User: The target is Phosphotransferase.
Target sequence: MFVITGIQASGKSTVAQLLAERLPRSVHVRGDGFRRMVVNGRADMTPTPSPEALDQLRLRHRLTATVSEGYTRAGFTVVAQDVILGEHLAEMVAMIKTRPLSVVVLAPRPEVVAEREAARGKNAYDAWAIQQLDHILRRQTPRIGLWLDTSDQTPAETVEDILAHAHSEP
The binder is a nanobody, and its starting sequence is the first reference: QVQLQESGGGLVQAGGSLRLSCAASGNIRSTVVMGWYRQAPGKEREFVAAINDDGSTGYADSVKGRFTISRDNAKNTVYLQMNSLKPEDTAVYYCASFGSGYWGQGTQVTVSS

Structure prediction before any mutation:
């Protein structure tokens, strides 16, 4: 099983999808999919989330773990993808029973993330907020798994690095 | 866990000043980015100001030039100096740890005309 994380607009969804396409029996479990299933009472994450938004983020991480375990029992390799920063990364890893587990943290430079966010036409986060999320990623997130500076990589190059690292794991 | 305790709220006349404090205790690794939100009656909680552990700051446009955020890392305390207060600044002010989502209980600020 793979867990792909990073700050918003770090390319997680594209990398996770391309990685899953390289695997023979695979599922891309998108954490954002669970968020979108909430019809009423949805509390979205911001750089400074409400208590309810954090409760729903933790719920989303639990649902990701539960769904991923279900597909693994059915013989699929799961690529799970979400925003999992700070202590949430250790909590998420502790919820997942599946082994082997490859955790990948996408850590492009924050200015590259800001450019990608602007190019998407979705300015949910300004450049200063992106820098603070990057600061939390680098200073508050435990150093679990493979950390990749993807600033100068294509998504395909990033997938090659993930596969090469997973192949070298005992 | 992080525990956040606000203090320094109160009643003040328009044009006056207040200084809010937020003391953090517990897992201080979760306090890398700290700041303030406020919530007026019947309104959504809104961003006021934030500061990271390197001293970088950000402000909402509505408070720029009037409010100053600072921190004392040795005391694990964040301060909000509020000057030139307006009736529109009346709200409950919440201290927050950004990214981790820890919140204080809030402190009432009331600005009378």
């Amino acid at each position: 099983m793979f867990v792909i994380t990073g700050i918003q607009a770090s390319g997680k969804s594209t990398v996770a999808q391309l990685l899953a396409e390289r695997l023979p029996r695979s599922v891309h479990v998108r954490g954002d999919g669970f968020r979108r299933m909430v019809v009423n009472g949805r509390a979205d994450m911001t750089p400074t989330p409400s208590p309810e938004a954090l409760d729903q983020l933790r719920l989303r991480h639990r649902l990701t773990a539960t769904v991923s375990e279900g597909y693994t029992r059915a013989g699929f390799t799961v690529v799970a993808q979400d925003v999992i920063l700070g202590e949430h990364l250790a909590e998420m890893v502790a919820m997942i029973k599946t082994r082997p587990l490859s955790v990948v943290v996408l850590a492009p430079r924050p200015e590259v993330v800001a450019e990608r966010e602007a190019a998407r036409g979705k300015n949910a986060y300004d450049a200063w907020a992106i820098q603070q999320l990057d600061h939390i990623l680098r200073r508050q997130t435990p150093r679990i798994g493979l950390w990749l500076d993807t600033s100068d990589q294509t998504p395909a190059e990033t997938v090659e690095d993930i596969l090469a690292h997973a192949h070298s794991e005992p | 866990q992080v525990q956040l305790q606000e203090s320094g709220g109160g009643l003040v006349q328009a044009g006056g000043s207040l200084r809010l404090s937020c003391a953090a205790s517990g897992n201080i690794r979760s306090t890398v980015v700290m700041g303030w939100y406020r919530q007026a009656p019947g309104k959504e909680r809104e961003f006021v100001a934030a500061i990271n552990d390197d001293g970088s700051t950000g402000y909402a446009d509505s408070v720029k030039g009037r409010f100053t955020i600072s921190r004392d890392n040795a005391k694990n305390t964040v301060y909000l100096q509020m000057n030139s207060l307006k009736p529109e600044d009346t709200a409950v002010y919440y201290c927050a740890s950004f990214g981790s989502g820890y919140w204080g209980q809030g402190t009432q600020v009331t600005v009378s005309s």
Numbering runs sequentially along each chain. Both the structures and the verdicts here are computed, with a prediction model's view of the interface standing in for any laboratory measurement. Take Ser56Tyr first, in CDR2. How does that candidate compare with the starting design?

Expert: It ranks lower in predicted binding, so the starting design remains the reference. Ser56 only grazes the target's Trp128 and Gln132. With Tyr56, the model finds no placement it trusts, so no new contacts can be read. The much larger aromatic ring may be hard to fit here, though that is an inference.

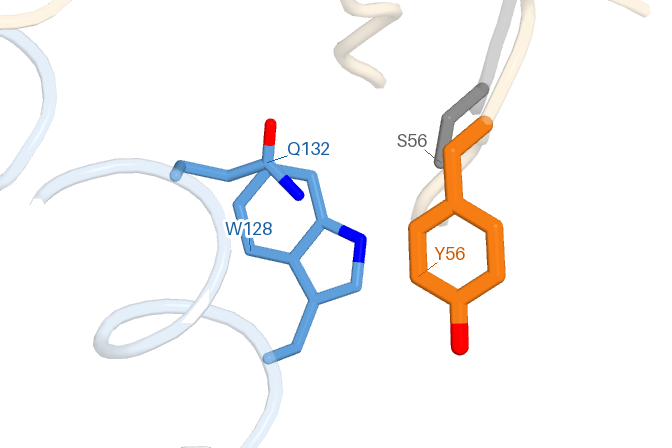
Close-up of Ser56Tyr near the target's Trp128 and Gln132, with the old side chain gray, the new one orange and the target's residues blue. Throughout, dashed lines are the polar contacts of just the one model drawn; only those that persist from model to model count as bonds in the text.

User: Next is Gly99Phe, in CDR3, again on the starting design. What does a large aromatic do there?

Expert: It is predicted to stabilize the complex, and this candidate becomes the reference. Gly99 pairs backbone to backbone with the target's Pro47, and Phe99 keeps that hydrogen bond. The new ring also rests against the target's Met45, Leu85, His88 and Ile136. Elsewhere, the binder's Ser30, Asp54 and Trp103 lose polar contacts. The likely reason for the gain is hydrophobic contact that glycine, with no side chain, cannot supply.

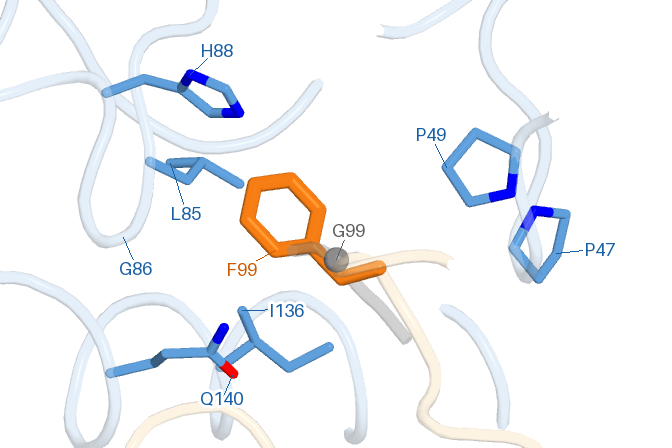
Close-up of Gly99Phe, with the target's Pro47, Leu85, His88 and Ile136 among the residues drawn.

User: With Phe99 in place, consider two substitutions together: Ser30Gly in CDR1 and Asp54Tyr in CDR2.

Expert: The pair is a poorer predicted binder, and the reference stays put. Ser30 has only light contact with the target's Glu87 and Gln140, and Gly30 keeps just the touch on Gln140. Asp54 sits lightly by the target's His135, whereas Tyr54 lies against His135 and Arg139 and hydrogen-bonds to Arg139. On paper that is a richer set of contacts, so they don't explain the result, and the two substitutions can't be separated.

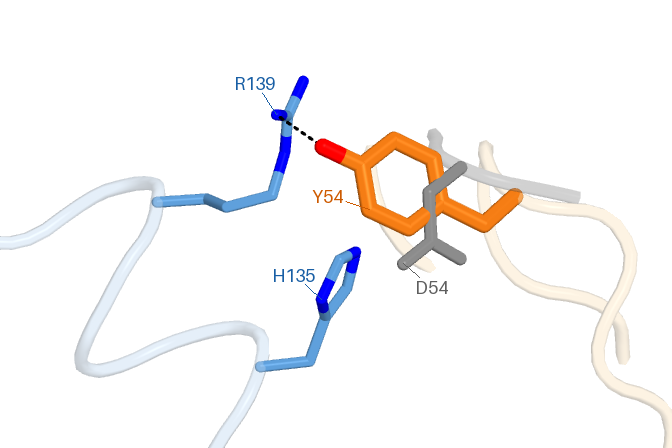
Close-up of Asp54Tyr beside the target's His135 and Arg139.

User: What about a triple: Val32Leu in CDR1, Asn52Asp in CDR2 and Phe98Met in CDR3?

Expert: Predicted binding is weaker, so the reference is unchanged. Leu32 gives up Val32's contact with the target's Arg139, keeps Gln140, and reaches His135 and Ile136. Asp52 preserves Asn52's hydrogen bond to Gln132 and its contact with His135. Met98 stays on Pro47 but trades Thr48 for Trp128. Nearby, Val33 loses Ile136 and Phe99 loses Leu85 and His88. That erosion of nonpolar contact may contribute, but no single substitution can be blamed.

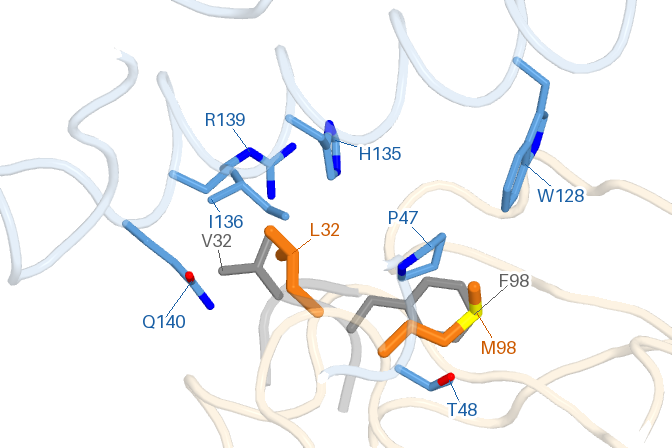
Close-up of Val32Leu and Phe98Met, with the target's Pro47, Thr48, Trp128 and Arg139 among the residues drawn.

User: Now pair Val32Asp in CDR1 with Asp53Tyr in CDR2.

Expert: This one is expected to hurt badly, and it is not carried forward. In the reference, Asp53 hydrogen-bonds to the target's His135 and forms a salt bridge with Arg139, while Val32 lies against Arg139 and Gln140. The candidate has no reliable predicted placement, so neither new residue can be assigned contacts. Tyr53 cannot supply the negative charge that Asp53 offers Arg139, which probably matters, but Asp32 arrived at the same time.

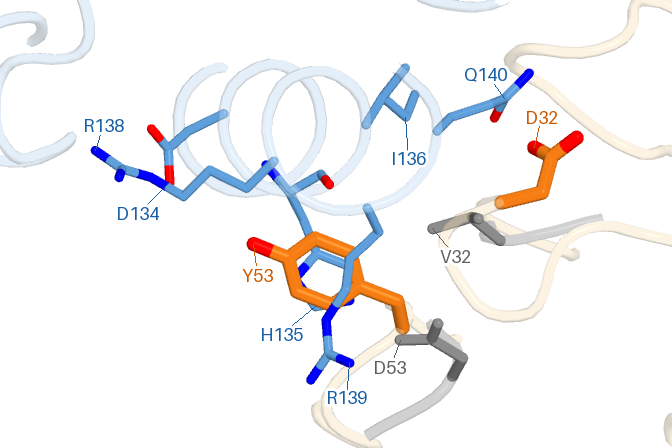
Close-up of Val32Asp and Asp53Tyr, the variant laid onto the earlier design's pose, near the target's His135, Arg139 and Gln140.

User: Try Ser100Leu alone, in CDR3.

Expert: The candidate ranks lower than the reference, which stands. Ser100 hydrogen-bonds to the target's Gln140. Leu100 loses that bond and leans on His88 instead, while Phe99 lets go of His88. A plausible reading is that a purely nonpolar side chain gives up a polar partner and gains little in return.

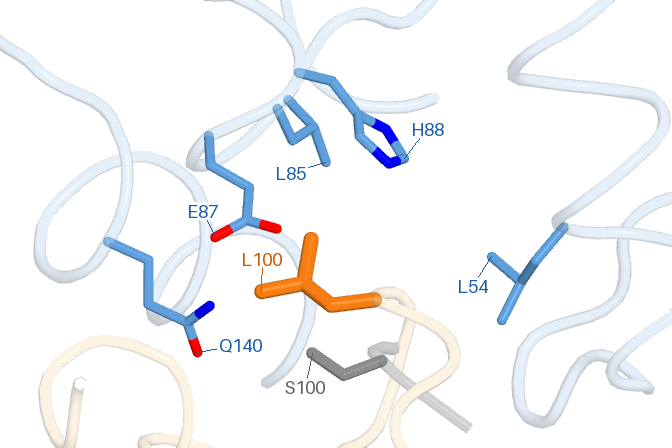
Close-up of Ser100Leu, with the target's His88 and Gln140 among the residues drawn.

User: One position along in CDR3, what does Gly101Val do?

Expert: It is predicted to destabilize the complex strongly, so Gly101 stays. That glycine merely brushes the target's Thr48 and Pro49, yet with Val101 the model can't settle on a dependable pose. The added bulk may not be tolerated, though without a trusted pose that remains a guess.

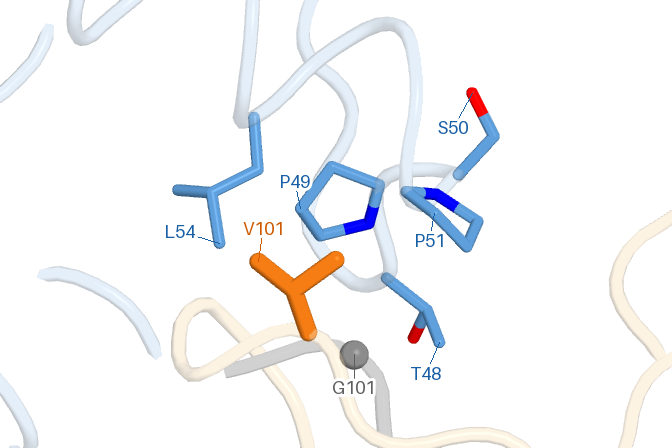
Close-up of Gly101Val near the target's Thr48, Pro49 and Leu54.

User: Back to position 32, this time with Val32Ser, joined by Thr57Ile in CDR2.

Expert: Together they make a better predicted binder, and the candidate becomes the reference. Ser32 keeps Val32's contact with the target's Arg139 and now hydrogen-bonds to Gln140. Ile57 keeps the backbone hydrogen bond to Trp128 that Thr57 made. Elsewhere, Asp54 regains a salt bridge with Arg139 and Ser56 hydrogen-bonds to Gln132. A small polar residue seems to suit the polar neighbors of position 32, but the credit belongs to the pair.

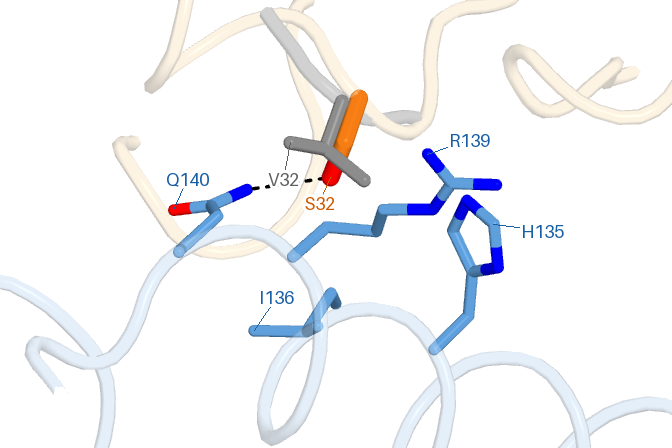
Close-up of Val32Ser, with the target's Arg139 and Gln140 among the residues drawn.

User: If Ser32 is now in the reference, how does another polar residue, Ser32Asn, fare?

Expert: Much worse: predicted binding is far weaker, and Ser32 is kept. Ser32's contact with the target's Arg139 and its hydrogen bond to Gln140 can't be traced in the candidate, because its predicted pose isn't trustworthy. Polarity alone is evidently not enough, and asparagine's larger size may be the problem.

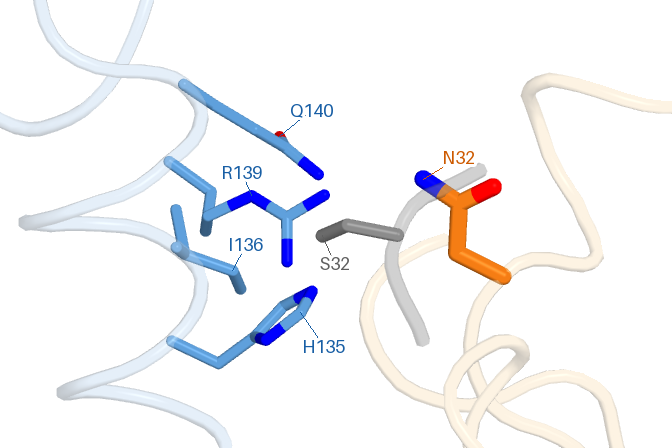
Close-up of Ser32Asn, with the target's His135, Arg139 and Gln140 among the residues drawn.

User: Return to position 101 with something smaller than valine: Gly101Ser.

Expert: This candidate also ranks far lower, leaving the reference as it was. Gly101's light touch on the target's Thr48 and Pro49 gives way to an equally light one on Leu54 and Arg58. Ser56 loses its hydrogen bond to Trp128 and Phe99 leaves His88, although Ser32, Val33 and Phe47 each pick up a contact. Since both valine and serine do badly, even a small side chain may be too much here.

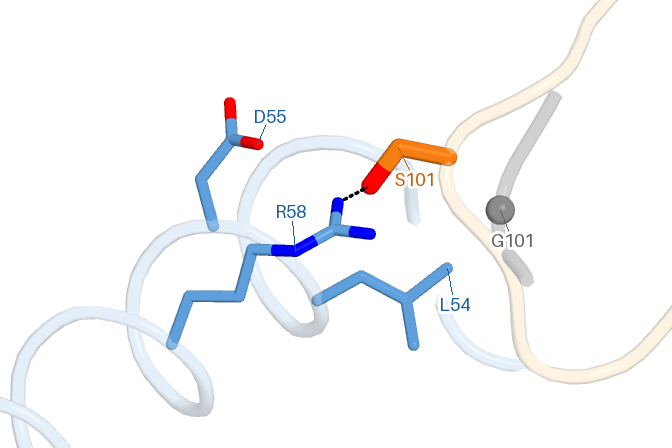
Close-up of Gly101Ser, the old binder laid onto the new pose, near the target's Leu54 and Arg58.

User: Consider another triple: Arg29Leu in CDR1, with Asn52Gln and Asp54Tyr in CDR2.

Expert: It is expected to hurt a great deal, and the reference holds. Arg29 only skims the target's Gln140, while Leu29 makes a backbone hydrogen bond to it. Gln52 retains Asn52's hydrogen bond to Gln132 and contact with His135. Tyr54 still lies against Arg139 but loses Asp54's salt bridge and its contact with His135. Ser56 and Ile57 also lose their hydrogen bonds to the target. Losing the charge pairing with Arg139 probably contributes, but the trial doesn't isolate it.

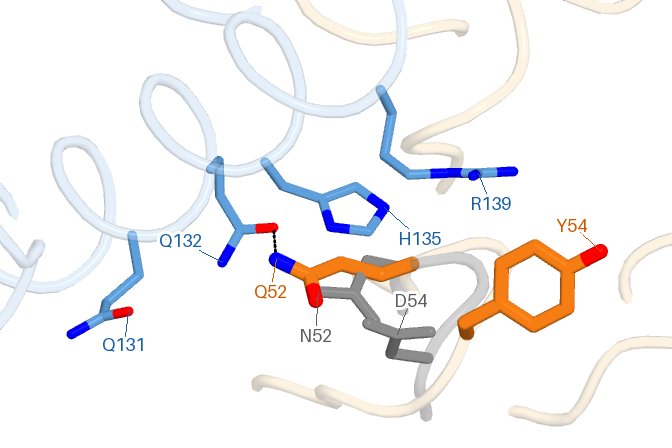
Close-up of Asn52Gln and Asp54Tyr, with the target's Gln132, His135 and Arg139 among the residues drawn.

User: What happens at position 100 with an aromatic, Ser100Tyr?

Expert: Predicted binding is weaker, so Ser100 remains. In the current reference, Ser100 has only slight contact with the target's Leu54. Tyr100 does far more: it hydrogen-bonds to the backbone of Leu85 and Glu87 and lies against Glu87 and His88. Phe98, meanwhile, loses Thr48. The contacts gained look favorable, so they don't account for the lower rank.

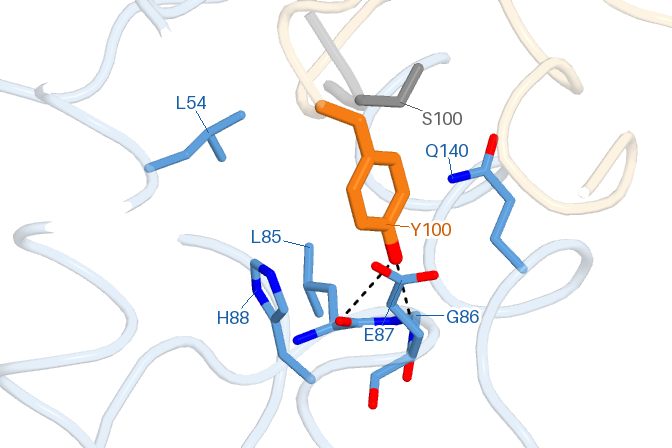
Close-up of Ser100Tyr, with the target's Leu85, Glu87 and His88 among the residues drawn.

User: Now three at once: Asp54Thr and Ser56Asn in CDR2, plus Ser97Ile in CDR3.

Expert: The complex is predicted to be strongly destabilized, and nothing is carried forward. Thr54 still meets the target's Arg139 but loses Asp54's salt bridge and its contact with His135. Asn56 keeps Ser56's hydrogen bond to Gln132 but not the one to Trp128. Ser97 barely reached Thr48, and Ile97 has no lasting contact. Arg29 does gain a salt bridge with Glu87. Thr54 has no charge to offer Arg139, a likely part of the loss, though the three effects are entangled.

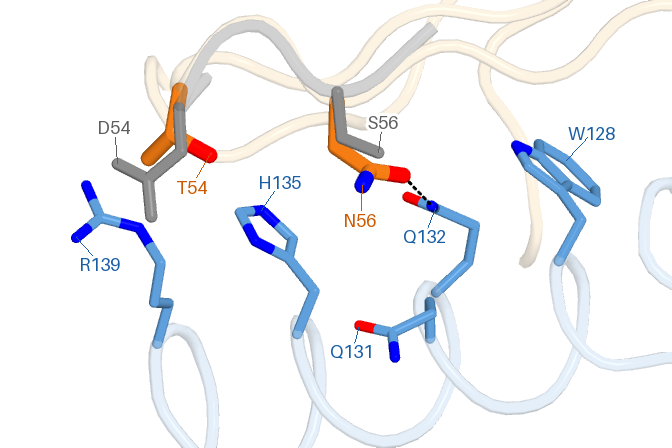
Close-up of Asp54Thr and Ser56Asn, with the target's Trp128, Gln132, His135 and Arg139 among the residues drawn.

User: Another triple: Ser30Leu in CDR1, Gly58Ile in CDR2 and Phe98Met in CDR3.

Expert: This candidate ranks higher and becomes the reference. Leu30 touches the target's Gln140 as lightly as Ser30 did. Ile58 turns Gly58's faint contact with Trp128 into firm contact with Trp128 and Ala124. Met98 exchanges Phe98's contacts with Pro47 and Thr48 for Trp128. Ile57 loses its backbone hydrogen bond to Trp128, while Tyr37 gains a hydrogen bond to Tyr125. Extra nonpolar contact around Trp128 is a reasonable explanation, but the gain belongs to the set.

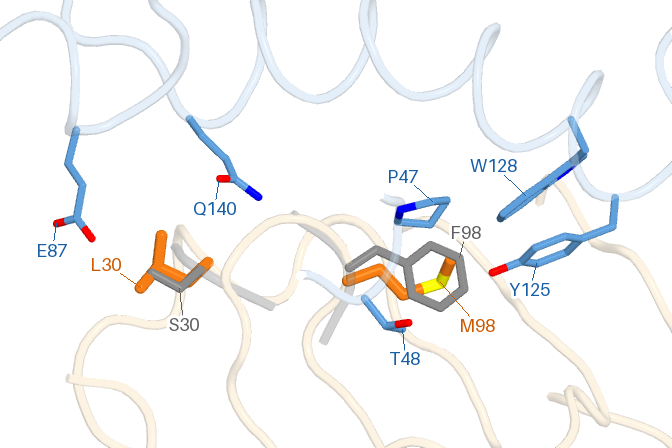
Close-up of Ser30Leu and Phe98Met, with the target's Pro47, Thr48, Trp128 and Gln140 among the residues drawn.

User: On that new reference, what does Ile51Asn in CDR2 do?

Expert: Predicted binding is stronger, so Asn51 joins the reference. Its contacts offer no explanation: Ile51 and Asn51 both just graze the target's Trp128, and Arg29, Asp54 and Phe99 each lose a contact elsewhere. The benefit may not come from direct contact at all.

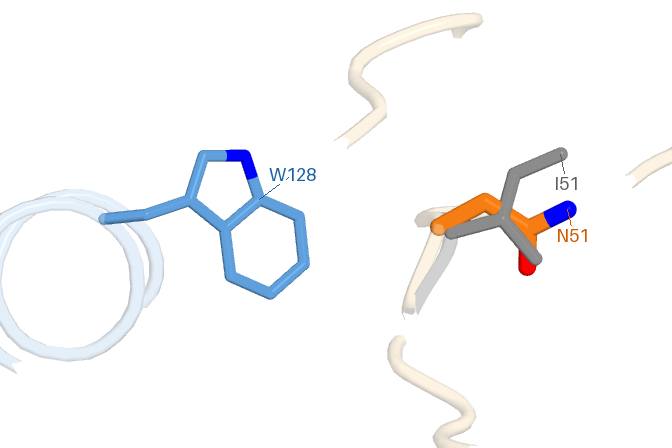
Close-up of Ile51Asn near the target's Trp128.

User: Does a nonpolar residue do as well there? Take Asn51Val.

Expert: No, the candidate is a poorer predicted binder, and Asn51 stays. Val51 has the same faint contact with the target's Trp128. Asp54 regains His135 and Phe99 regains Gln132, while Met98 loses Tyr125. Isoleucine and valine both rank below asparagine, which hints that a polar side chain is preferred, for reasons the contacts don't show.

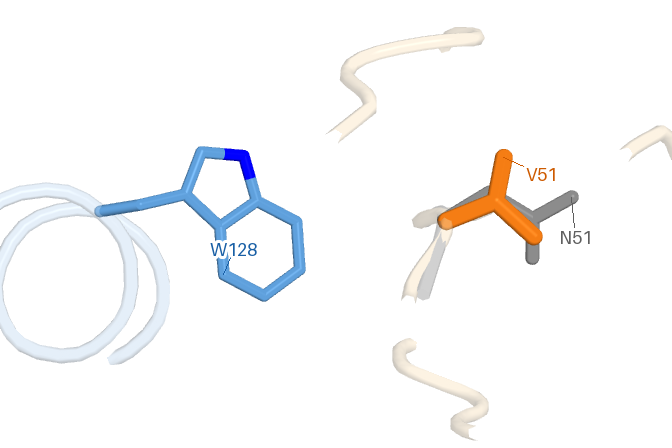
Close-up of Asn51Val near the target's Trp128.

User: And Ser100Asn, a polar swap in CDR3?

Expert: It ranks about level with the reference, so Ser100 is retained. Ser100 lightly touches the target's Pro49 and Leu54, whereas Asn100 hydrogen-bonds to Gln140, and Asp54 again meets His135. Those additions bring no clear predicted benefit.

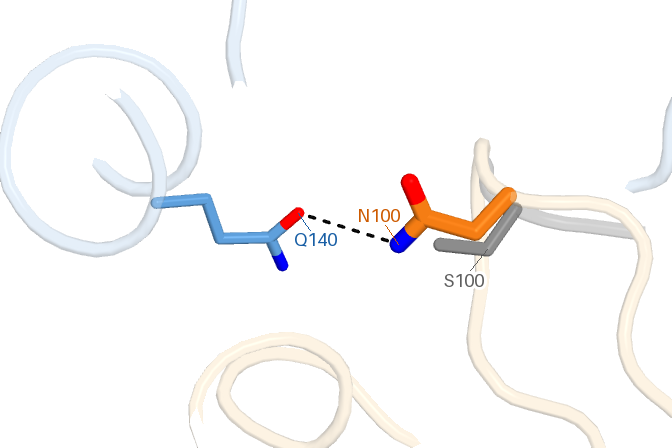
Close-up of Ser100Asn near the target's Gln140.

User: Which design is best overall, and what separates it from the start?

Expert: The best is the candidate that introduced Asn51. It carries Ser30Leu, Val32Ser, Ile51Asn, Thr57Ile, Gly58Ile, Phe98Met and Gly99Phe, and its predicted binding is far stronger than the starting design's.
Final sequence: QVQLQESGGGLVQAGGSLRLSCAASGNIRLTSVMGWYRQAPGKEREFVAANNDDGSIIYADSVKGRFTISRDNAKNTVYLQMNSLKPEDTAVYYCASMFSGYWGQGTQVTVSS

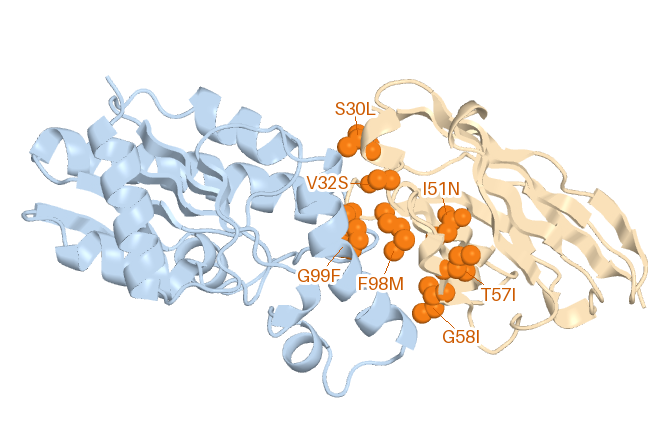
The whole final complex, with the target pale blue, the binder pale orange and the side chains that differ from the start shown as orange spheres.

User: So what does this target want from a binder?

Expert: The predictions favor a nonpolar patch flanked by acidic and small polar residues. The clearest single lesson is a large aromatic at 99, where Phe99 reaches the target's Pro47, Ala129, Leu133 and Ile136 in the final design. Ile58 and Met98 add nonpolar contact around Trp128, but they arrived together with Leu30, and Met98 also appeared in a losing triple.

For the target's Arg139 and His135, the predictions favor keeping Asp53 and Asp54. Every candidate that replaced either one ranked lower, though always alongside other substitutions. Asn52 hydrogen-bonds to Gln132, and its replacements were likewise tested only in losing combinations.

Position 32 favors a small side chain: serine came in with a winning pair, while asparagine alone was far worse, and leucine and aspartate appeared in losing sets. Asparagine is favored at 51, without a contact to explain it. At 100, serine and asparagine are about equal, while leucine and tyrosine rank lower.

What to avoid, on these predictions, is any side chain tried at 101, where glycine is strongly preferred, and tyrosine at 56. More contacts are not a guarantee either: Tyr100 gained several and still ranked lower.